# Substitutions in a minibinder against a Pelagibacterium response regulator

The target was a response regulator from Pelagibacterium, possibly a single domain of it.

Target sequence: MPRQYEDPTRECILVAEDEYLIALGLRQAVLDHGARPIGPFAQVDEALAVLDGRQRVDGAILDINIAGRPVFPVARRLEELGVTFVFATGYDHWTIPRGHAGVERFEKPIDPHAVVSGLLAQLRACAPRGAERERPA

Starting binder sequence: PSRRERLRKFVNWLLRALKDEADYMPDPEDREEARELAREVERNINDPRLWKRYARRMKDLLVKLEGIYGPYIEEMYNRVV

The two are predicted to dock like this:
Amino acid sequence: MPRQYEDPTRECILVAEDEYLIALGLRQAVLDHGARPIGPFAQVDEALAVLDGRQRVDGAILDINIAGRPVFPVARRLEELGVTFVFATGYDHWTIPRGHAGVERFEKPIDPHAVVSGLLAQLRACAPRGAERERPA
Amino acid sequence: PSRRERLRKFVNWLLRALKDEADYMPDPEDREEARELAREVERNINDPRLWKRYARRMKDLLVKLEGIYGPYIEEMYNRVV
């Protein structure tokens, strides 16, 4: 097994986030978990251009509001492509609310490693039966 | 930010959502209504007396989109308006 070659199982993770320090944290967390970051993109149209191109995208991490625009066109495109994604948004007043009333409207600042770990767990759970079916070359 | 500033930003955010998503409404009649409403809101965006009404009308259309977007928009509407 060539350890020096690009690992074809390394997930390509699109990041759409316009807040610089949050975007850097997510990018680094993707790298730290052994995956490849695509972006981060601070504009909806930049993310869409990648999704309409030839770049492989295995999963995505999206902020709900990117530079004042809802991320919905990106989310819709990802759904059309069958790409798993999660929302990871900051502590502004437009974050997705919890159903529980006992906590502050904003959660603690987003932990980039928890977001990336959660996404990758979903992606890697879809792979185990493929590994059993596929014999190593 | 003031309550008025938050409402202005939310109306503009909803307007952008409506323009982006109008063609993807499940019901063709809603697609037409979404396009017409977006044009009306754009023409009158500078009249603050209309912002609450426009936010409600845009929200009522946008909550018909499938997925998690509807509950999110409804919650934001309830917080801002």

All structures and binding effects described here were predicted by computation, not measured.

## 1. Arg16Tyr

When Arg16Tyr was modeled in helix 1 of the starting binder, the stability of the complex was essentially unaffected. Arg16 had rested against the target's Arg69 and Pro70, putting two positive charges close together. Tyrosine kept the packing without the charge. Elsewhere, new hydrogen bonds reached the target's Thr95 and Arg76 backbone, while binder Tyr72 lost touch with target Trp94. With no net benefit, the starting design remained the template, the best design so far and the base for the next mutant.

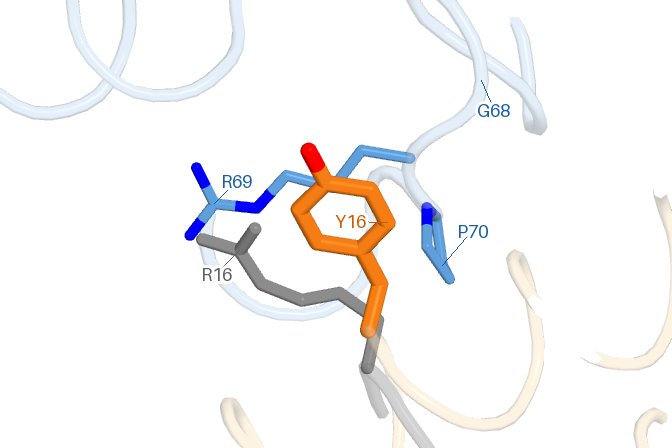
Arg16Tyr, with the old side chain in gray, the new one in orange, and target Gly68, Arg69 and Pro70 in blue. Dashes in these pictures mark polar contacts in a single prediction; some don't hold up in repeat predictions, and the text doesn't count them.

## 2. Glu21Asn

The Glu21Asn mutant was predicted to be a far weaker binder than the template. Glu21, in helix 1, had lain against target Phe72 and formed a salt bridge with target Arg76. Asparagine is shorter and neutral, so loss of that charge pair was a likely cause, although the mutant could not be placed reliably on the target.

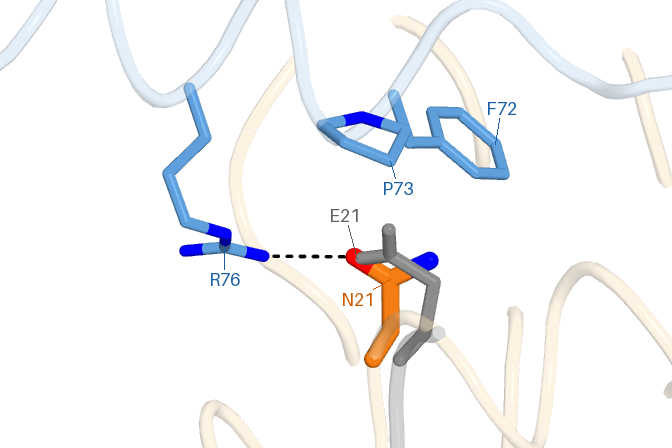
Glu21Asn beside target Phe72, Pro73 and Arg76.

## 3. Glu21Asp and Tyr24Met

Together, Glu21Asp and Tyr24Met in helix 1 were expected to lower affinity sharply. Both original residues had held target Arg76, Glu21 by its salt bridge and Tyr24 by packing and a hydrogen bond. Aspartate keeps the charge on a shorter arm, and methionine lacks the ring and hydroxyl, so either could have loosened that hold. No dependable binding mode emerged, and the two effects could not be separated.

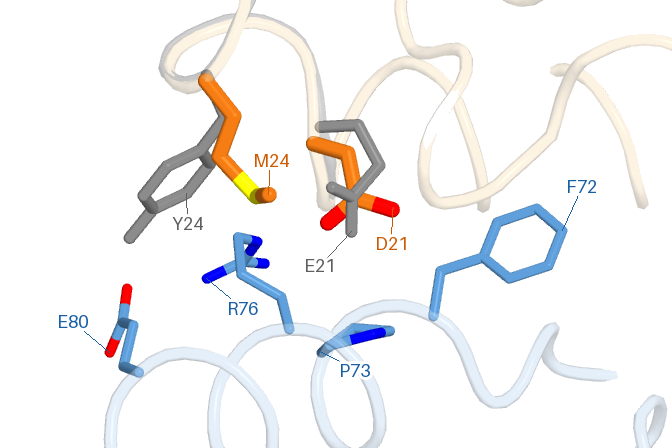
Glu21Asp and Tyr24Met laid onto the template's pose, with target Phe72, Pro73, Arg76 and Glu80.

## 4. Asp20Ser

With Asp20Ser in place, the binder was predicted to bind much worse. Asp20, also in helix 1, had paired with target Arg69 and touched target Pro73. The mutant's position on the target was uncertain, but a neutral serine cannot form a salt bridge, which suggested that this second acid–arginine pair mattered too.

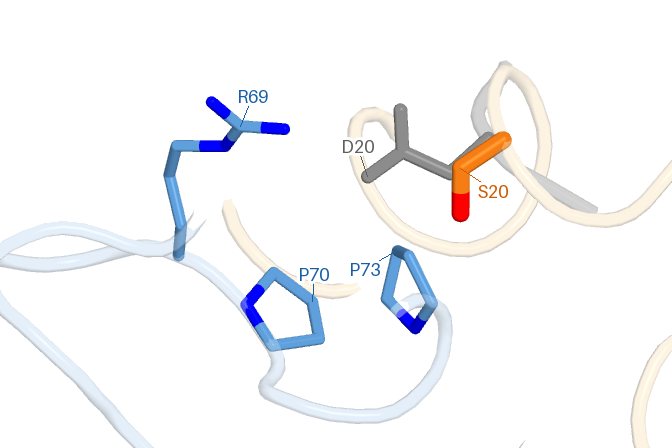
Asp20Ser near target Arg69, Pro70 and Pro73.

## 5. Ile68Met

Modeling suggested that Ile68Met, in helix 4, did not appreciably affect recognition of the target. Methionine met target Phe87 as isoleucine had, although the binder shifted and its Tyr72 lost contact with target Trp94. The site apparently accepted either a branched or a flexible hydrophobic side chain. The substitution was not kept.

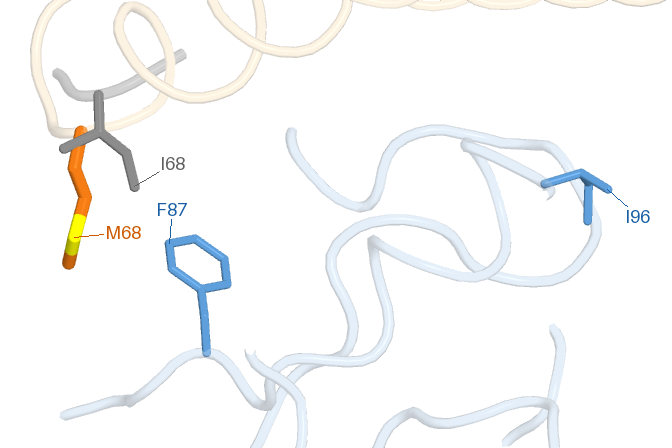
Ile68Met with target Phe87 and Ile96.

## 6. Tyr24Ile and Ile73Leu

Between the template and the mutant carrying Tyr24Ile and Ile73Leu, the better predicted binder was the template. In helix 1, isoleucine could not replace Tyr24's hydrogen bond to target Arg76. In helix 4, leucine changed the shape of a side chain that had fitted against target Phe72. Either might have caused the decline, and the modeled complex was too uncertain to say which.

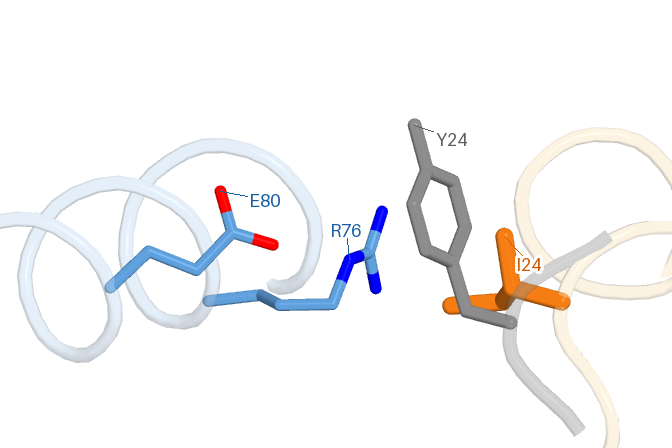
Tyr24Ile, one of the two substitutions, with target Arg76 and Glu80.

## 7. Glu21Trp

When Glu21Trp was modeled, the complex was strongly destabilized, and the binder had no well-defined placement. Tryptophan might in principle pack against target Phe72, but it is bulky and offers target Arg76 no negative charge. As with asparagine, the missing salt bridge was a plausible explanation.

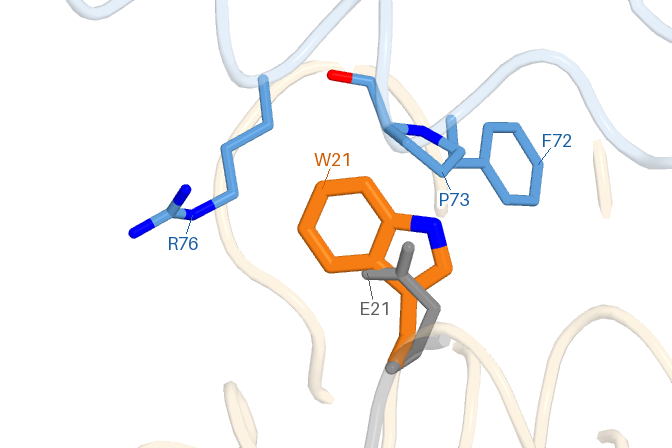
Glu21Trp beside target Phe72, Pro73 and Arg76.

## 8. Ala17Val

The Ala17Val mutant was computed to be a much weaker binder than the template. Ala17, in helix 1, had tucked its methyl group against the target's Pro70 and Phe72. Valine may have been too large for that space, and its branched side chain also suits a helix less well. There was no trustworthy structure in which to check either idea.

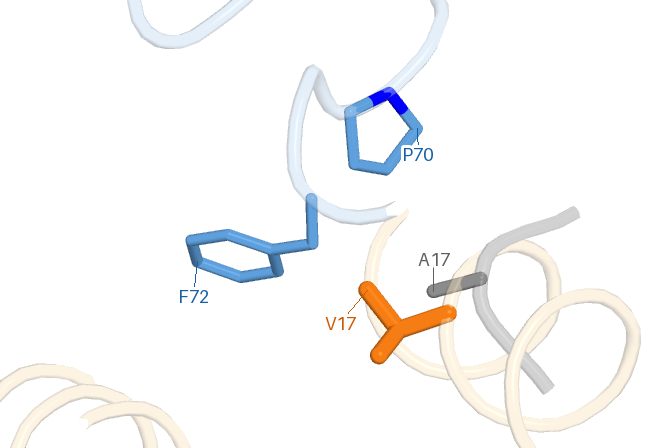
Ala17Val with target Pro70 and Phe72.

## 9. Ala17Asp and Ile68Met

Combining Ala17Asp with Ile68Met was expected to reduce affinity greatly. The mutant found no convincing fit on the target. Since Ile68Met alone had been tolerated next to target Phe87, suspicion fell on Ala17Asp, which would have pushed a larger, charged group against the target's nonpolar Pro70 and Phe72.

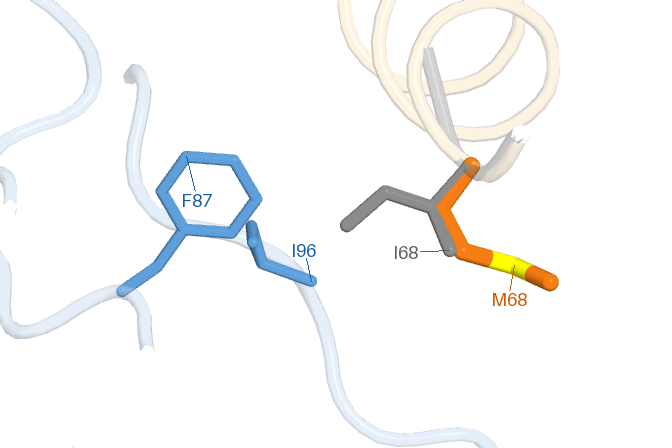
Ile68Met from the double mutant, laid onto the template's pose, with target Phe87 and Ile96.

## 10. Arg16Tyr and Met25Ile

With Arg16Tyr and Met25Ile in place, the binder was predicted to bind better. Tyr16 again lay against the target's Arg69 and Pro70 without the charge repulsion. Binder residue 25, in a loop, made no consistent target contact as either methionine or isoleucine. The binder shifted, bringing its Trp13 against target Arg69 and its Glu21 against target Arg76, while its Tyr69 hydrogen-bonded to the Arg76 backbone.

Because Arg16Tyr alone had been neutral, Met25Ile seemed to contribute, either by itself or together with the tyrosine. It may have changed how the loop settled, but its contacts offered no explanation. This double mutant became the template.

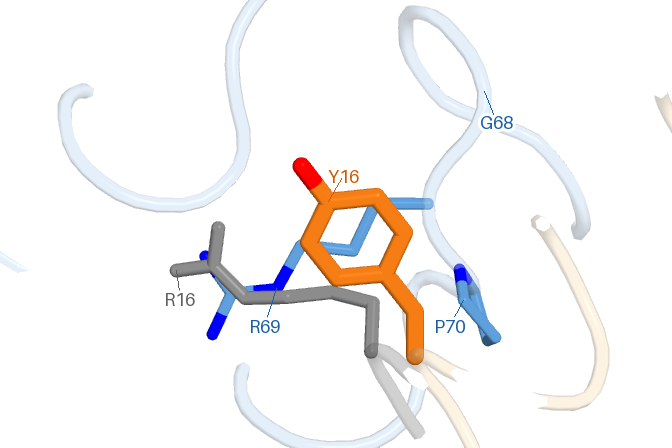
Arg16Tyr in the double mutant, with target Gly68, Arg69 and Pro70.

## 11. Leu65Gly

Modeling suggested that Leu65Gly severely hindered recognition. Leu65, in a binder loop, had only grazed target Arg76, so lost contact hardly explained why the mutant no longer docked in a definite way. The leucine may instead have supported the binder's own structure ahead of helix 4, something a flexible glycine would do poorly.

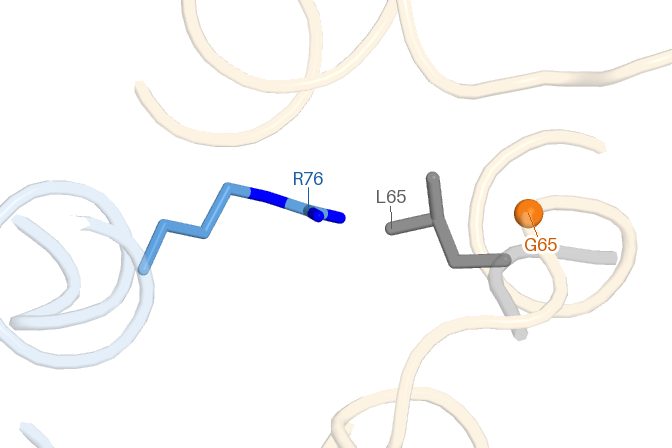
Leu65Gly laid onto the template's pose, with target Arg76.

## 12. Ile73Gly

Of the template and the Ile73Gly mutant, the template was by far the better predicted binder. Glycine removed the hydrophobic side chain that had leaned on target Phe72, and it could also have weakened helix 4. Both effects were plausible, but the mutant's arrangement on the target remained unresolved.

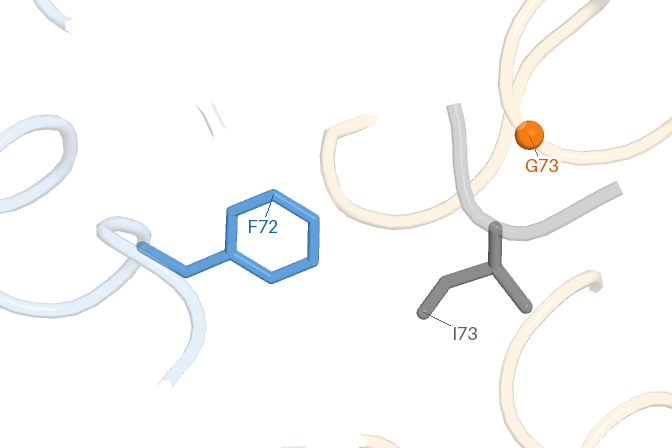
Ile73Gly laid onto the template's pose, with target Phe72.

## 13. Tyr69Gln

When Tyr69Gln was modeled in helix 4, the complex was greatly destabilized. The tyrosine had stretched across the target's Phe72, Ala75, Arg76 and Glu79, hydrogen-bonding to Glu79 and the Arg76 backbone. Glutamine retained only the Phe72 contact. Packing was also lost between binder Trp13 and target Asn65, and between binder Glu21 and target Arg76. A flexible amide apparently could not replace a broad ring with a precisely held hydroxyl.

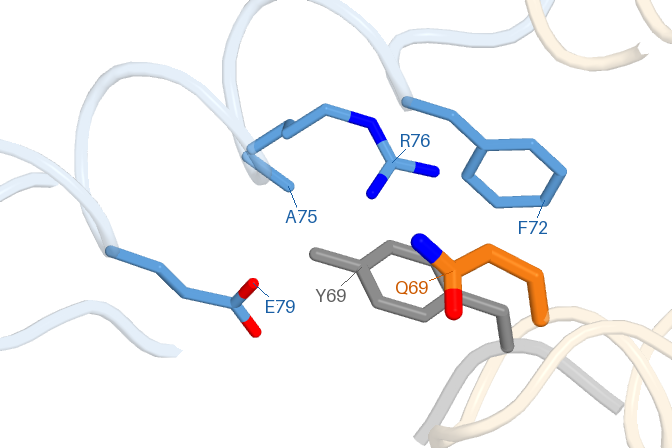
Tyr69Gln with target Phe72, Ala75, Arg76 and Glu79.

## 14. Asp60Glu

The Asp60Glu mutant was about equal to the template in predicted binding. Neither acid made steady contact with the target from this position in helix 3, so little effect from a conservative exchange was reasonable. Binder Tyr72 and Glu75 picked up contacts with target Ile96 and Pro97, respectively, without evident benefit. The template stayed as it was.

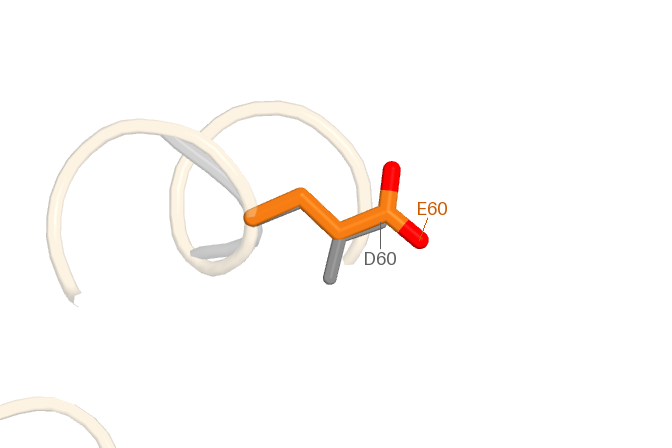
Asp60Glu, with the template laid onto the mutant's pose and no target residue near enough to draw.

## 15. Tyr72Ile

Tyr72Ile, in helix 4 of the binder, was expected to raise affinity. The tyrosine had sat against the target's Ile64, Phe72 and Phe87. Isoleucine kept those partners and added Ile96. Further along the helix, binder Glu75 gained packing against target Pro97, and binder Arg79 against target Thr95.

This patch of the target is nonpolar, so a compact aliphatic side chain probably fitted it better than a long ring ending in a hydroxyl. The substitution joined Arg16Tyr and Met25Ile in the template.

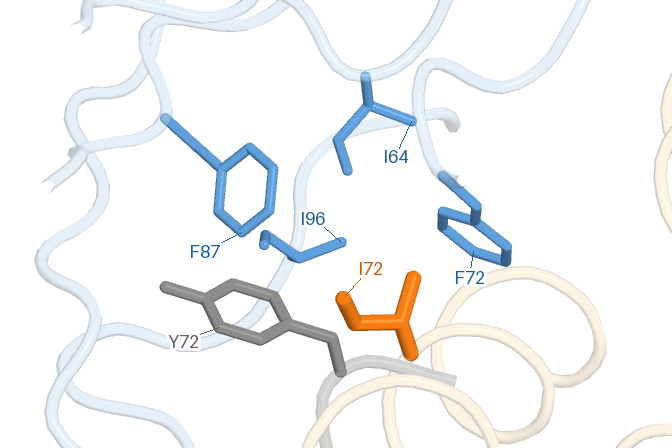
Tyr72Ile among target Ile64, Phe72, Phe87 and Ile96.

## 16. Glu21Phe

With Glu21Phe in place, predicted binding was much worse. Phenylalanine kept the packing against the target's Phe72 and Arg76 and added Pro73, but the salt bridge was gone. Other contacts were traded: binder Lys9 reached target Trp94, for example, while binder Ile68 lost target His100. Extra nonpolar contact seemingly could not make up for the charge, in line with the asparagine and tryptophan results.

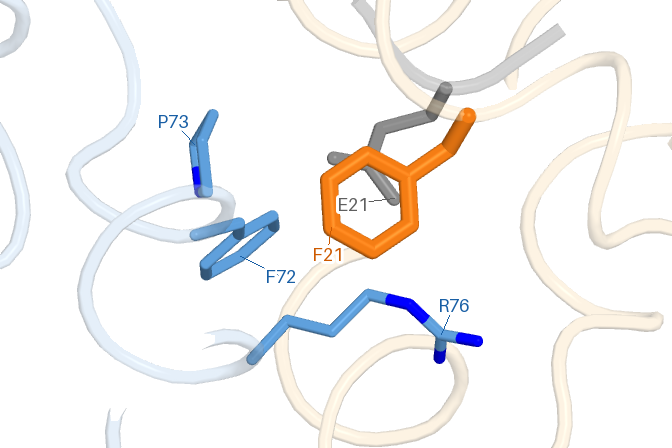
Glu21Phe beside target Phe72, Pro73 and Arg76.

## 17. Leu65Phe

Modeling suggested that Leu65Phe badly impaired recognition. The loop residue's faint contact with target Arg76 disappeared. Binder Glu21 also stopped packing against the target's Phe72 and Arg76, and binder Tyr69 lost its hydrogen bond to the Arg76 backbone. Since glycine had also fared poorly, leucine's particular size and shape may have helped hold these interface residues in position.

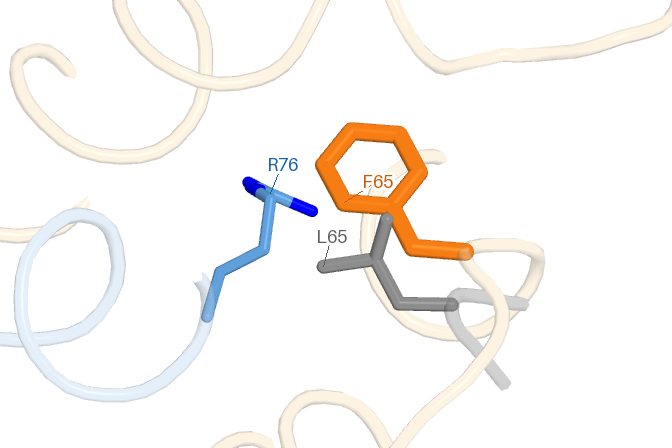
Leu65Phe with target Arg76.

## 18. Pro71Leu

Between the template and the Pro71Leu mutant, neither was clearly the better predicted binder. Both residues touched target His100 from helix 4, which may explain the tolerance. Binder Phe10 and Trp13 lost contact with target Trp94, and binder Ile68 with target Ala101, at no apparent cost. The template kept its proline.

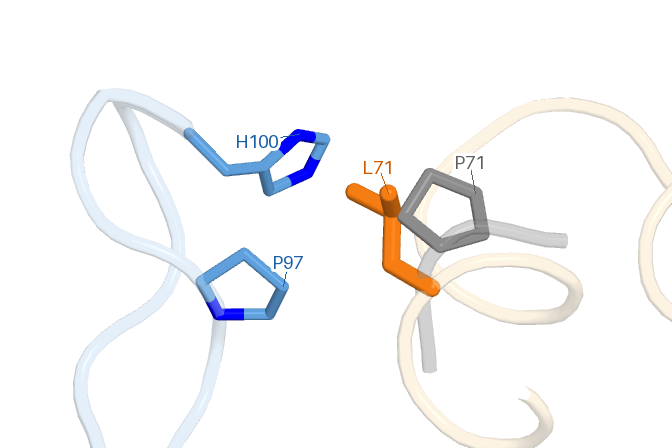
Pro71Leu with target Pro97 and His100.

## The final design and what this target wants

The best design overall carried Arg16Tyr, Met25Ile and Tyr72Ile. It was predicted to bind far better than the starting design, with a confidently modeled interface.

Final binder sequence: PSRRERLRKFVNWLLYALKDEADYIPDPEDREEARELAREVERNINDPRLWKRYARRMKDLLVKLEGIYGPIIEEMYNRVV

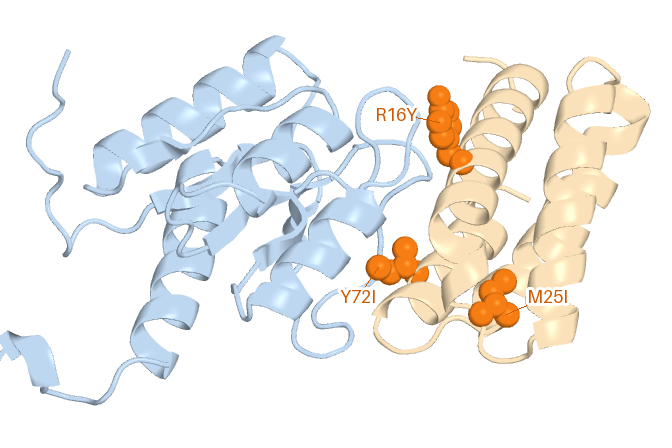
The final complex, with the target in pale blue, the binder in pale orange, and the side chains changed by Arg16Tyr, Met25Ile and Tyr72Ile as orange spheres.

The predictions favored a binder that surrounded target Phe72 with close packing and met the nearby arginines with acids. On binder helix 1, that meant Asp20 for target Arg69, Glu21 for target Arg76, and a small alanine at position 17. The binder's aromatic Trp13, Tyr16 and Tyr24 flanked them, although Trp13 was never varied, Tyr16 was neutral alone, and Tyr24 was changed only in double mutants.

On binder helix 4, the predictions favored tyrosine at 69 for packing and hydrogen bonds, isoleucine at 72 for the target's nonpolar patch, and isoleucine at 73 against target Phe72. Binder positions 68 and 71 each tolerated another hydrophobic residue. In the loops, Leu65 was preferred, as was Ile25 alongside Tyr16, despite little or no direct contact.

The changes to avoid, according to these models, were removing either salt-bridging acid, enlarging Ala17, trading Tyr69's ring for an amide, cutting Ile73 back to glycine, and replacing Leu65 with glycine or a bulky ring.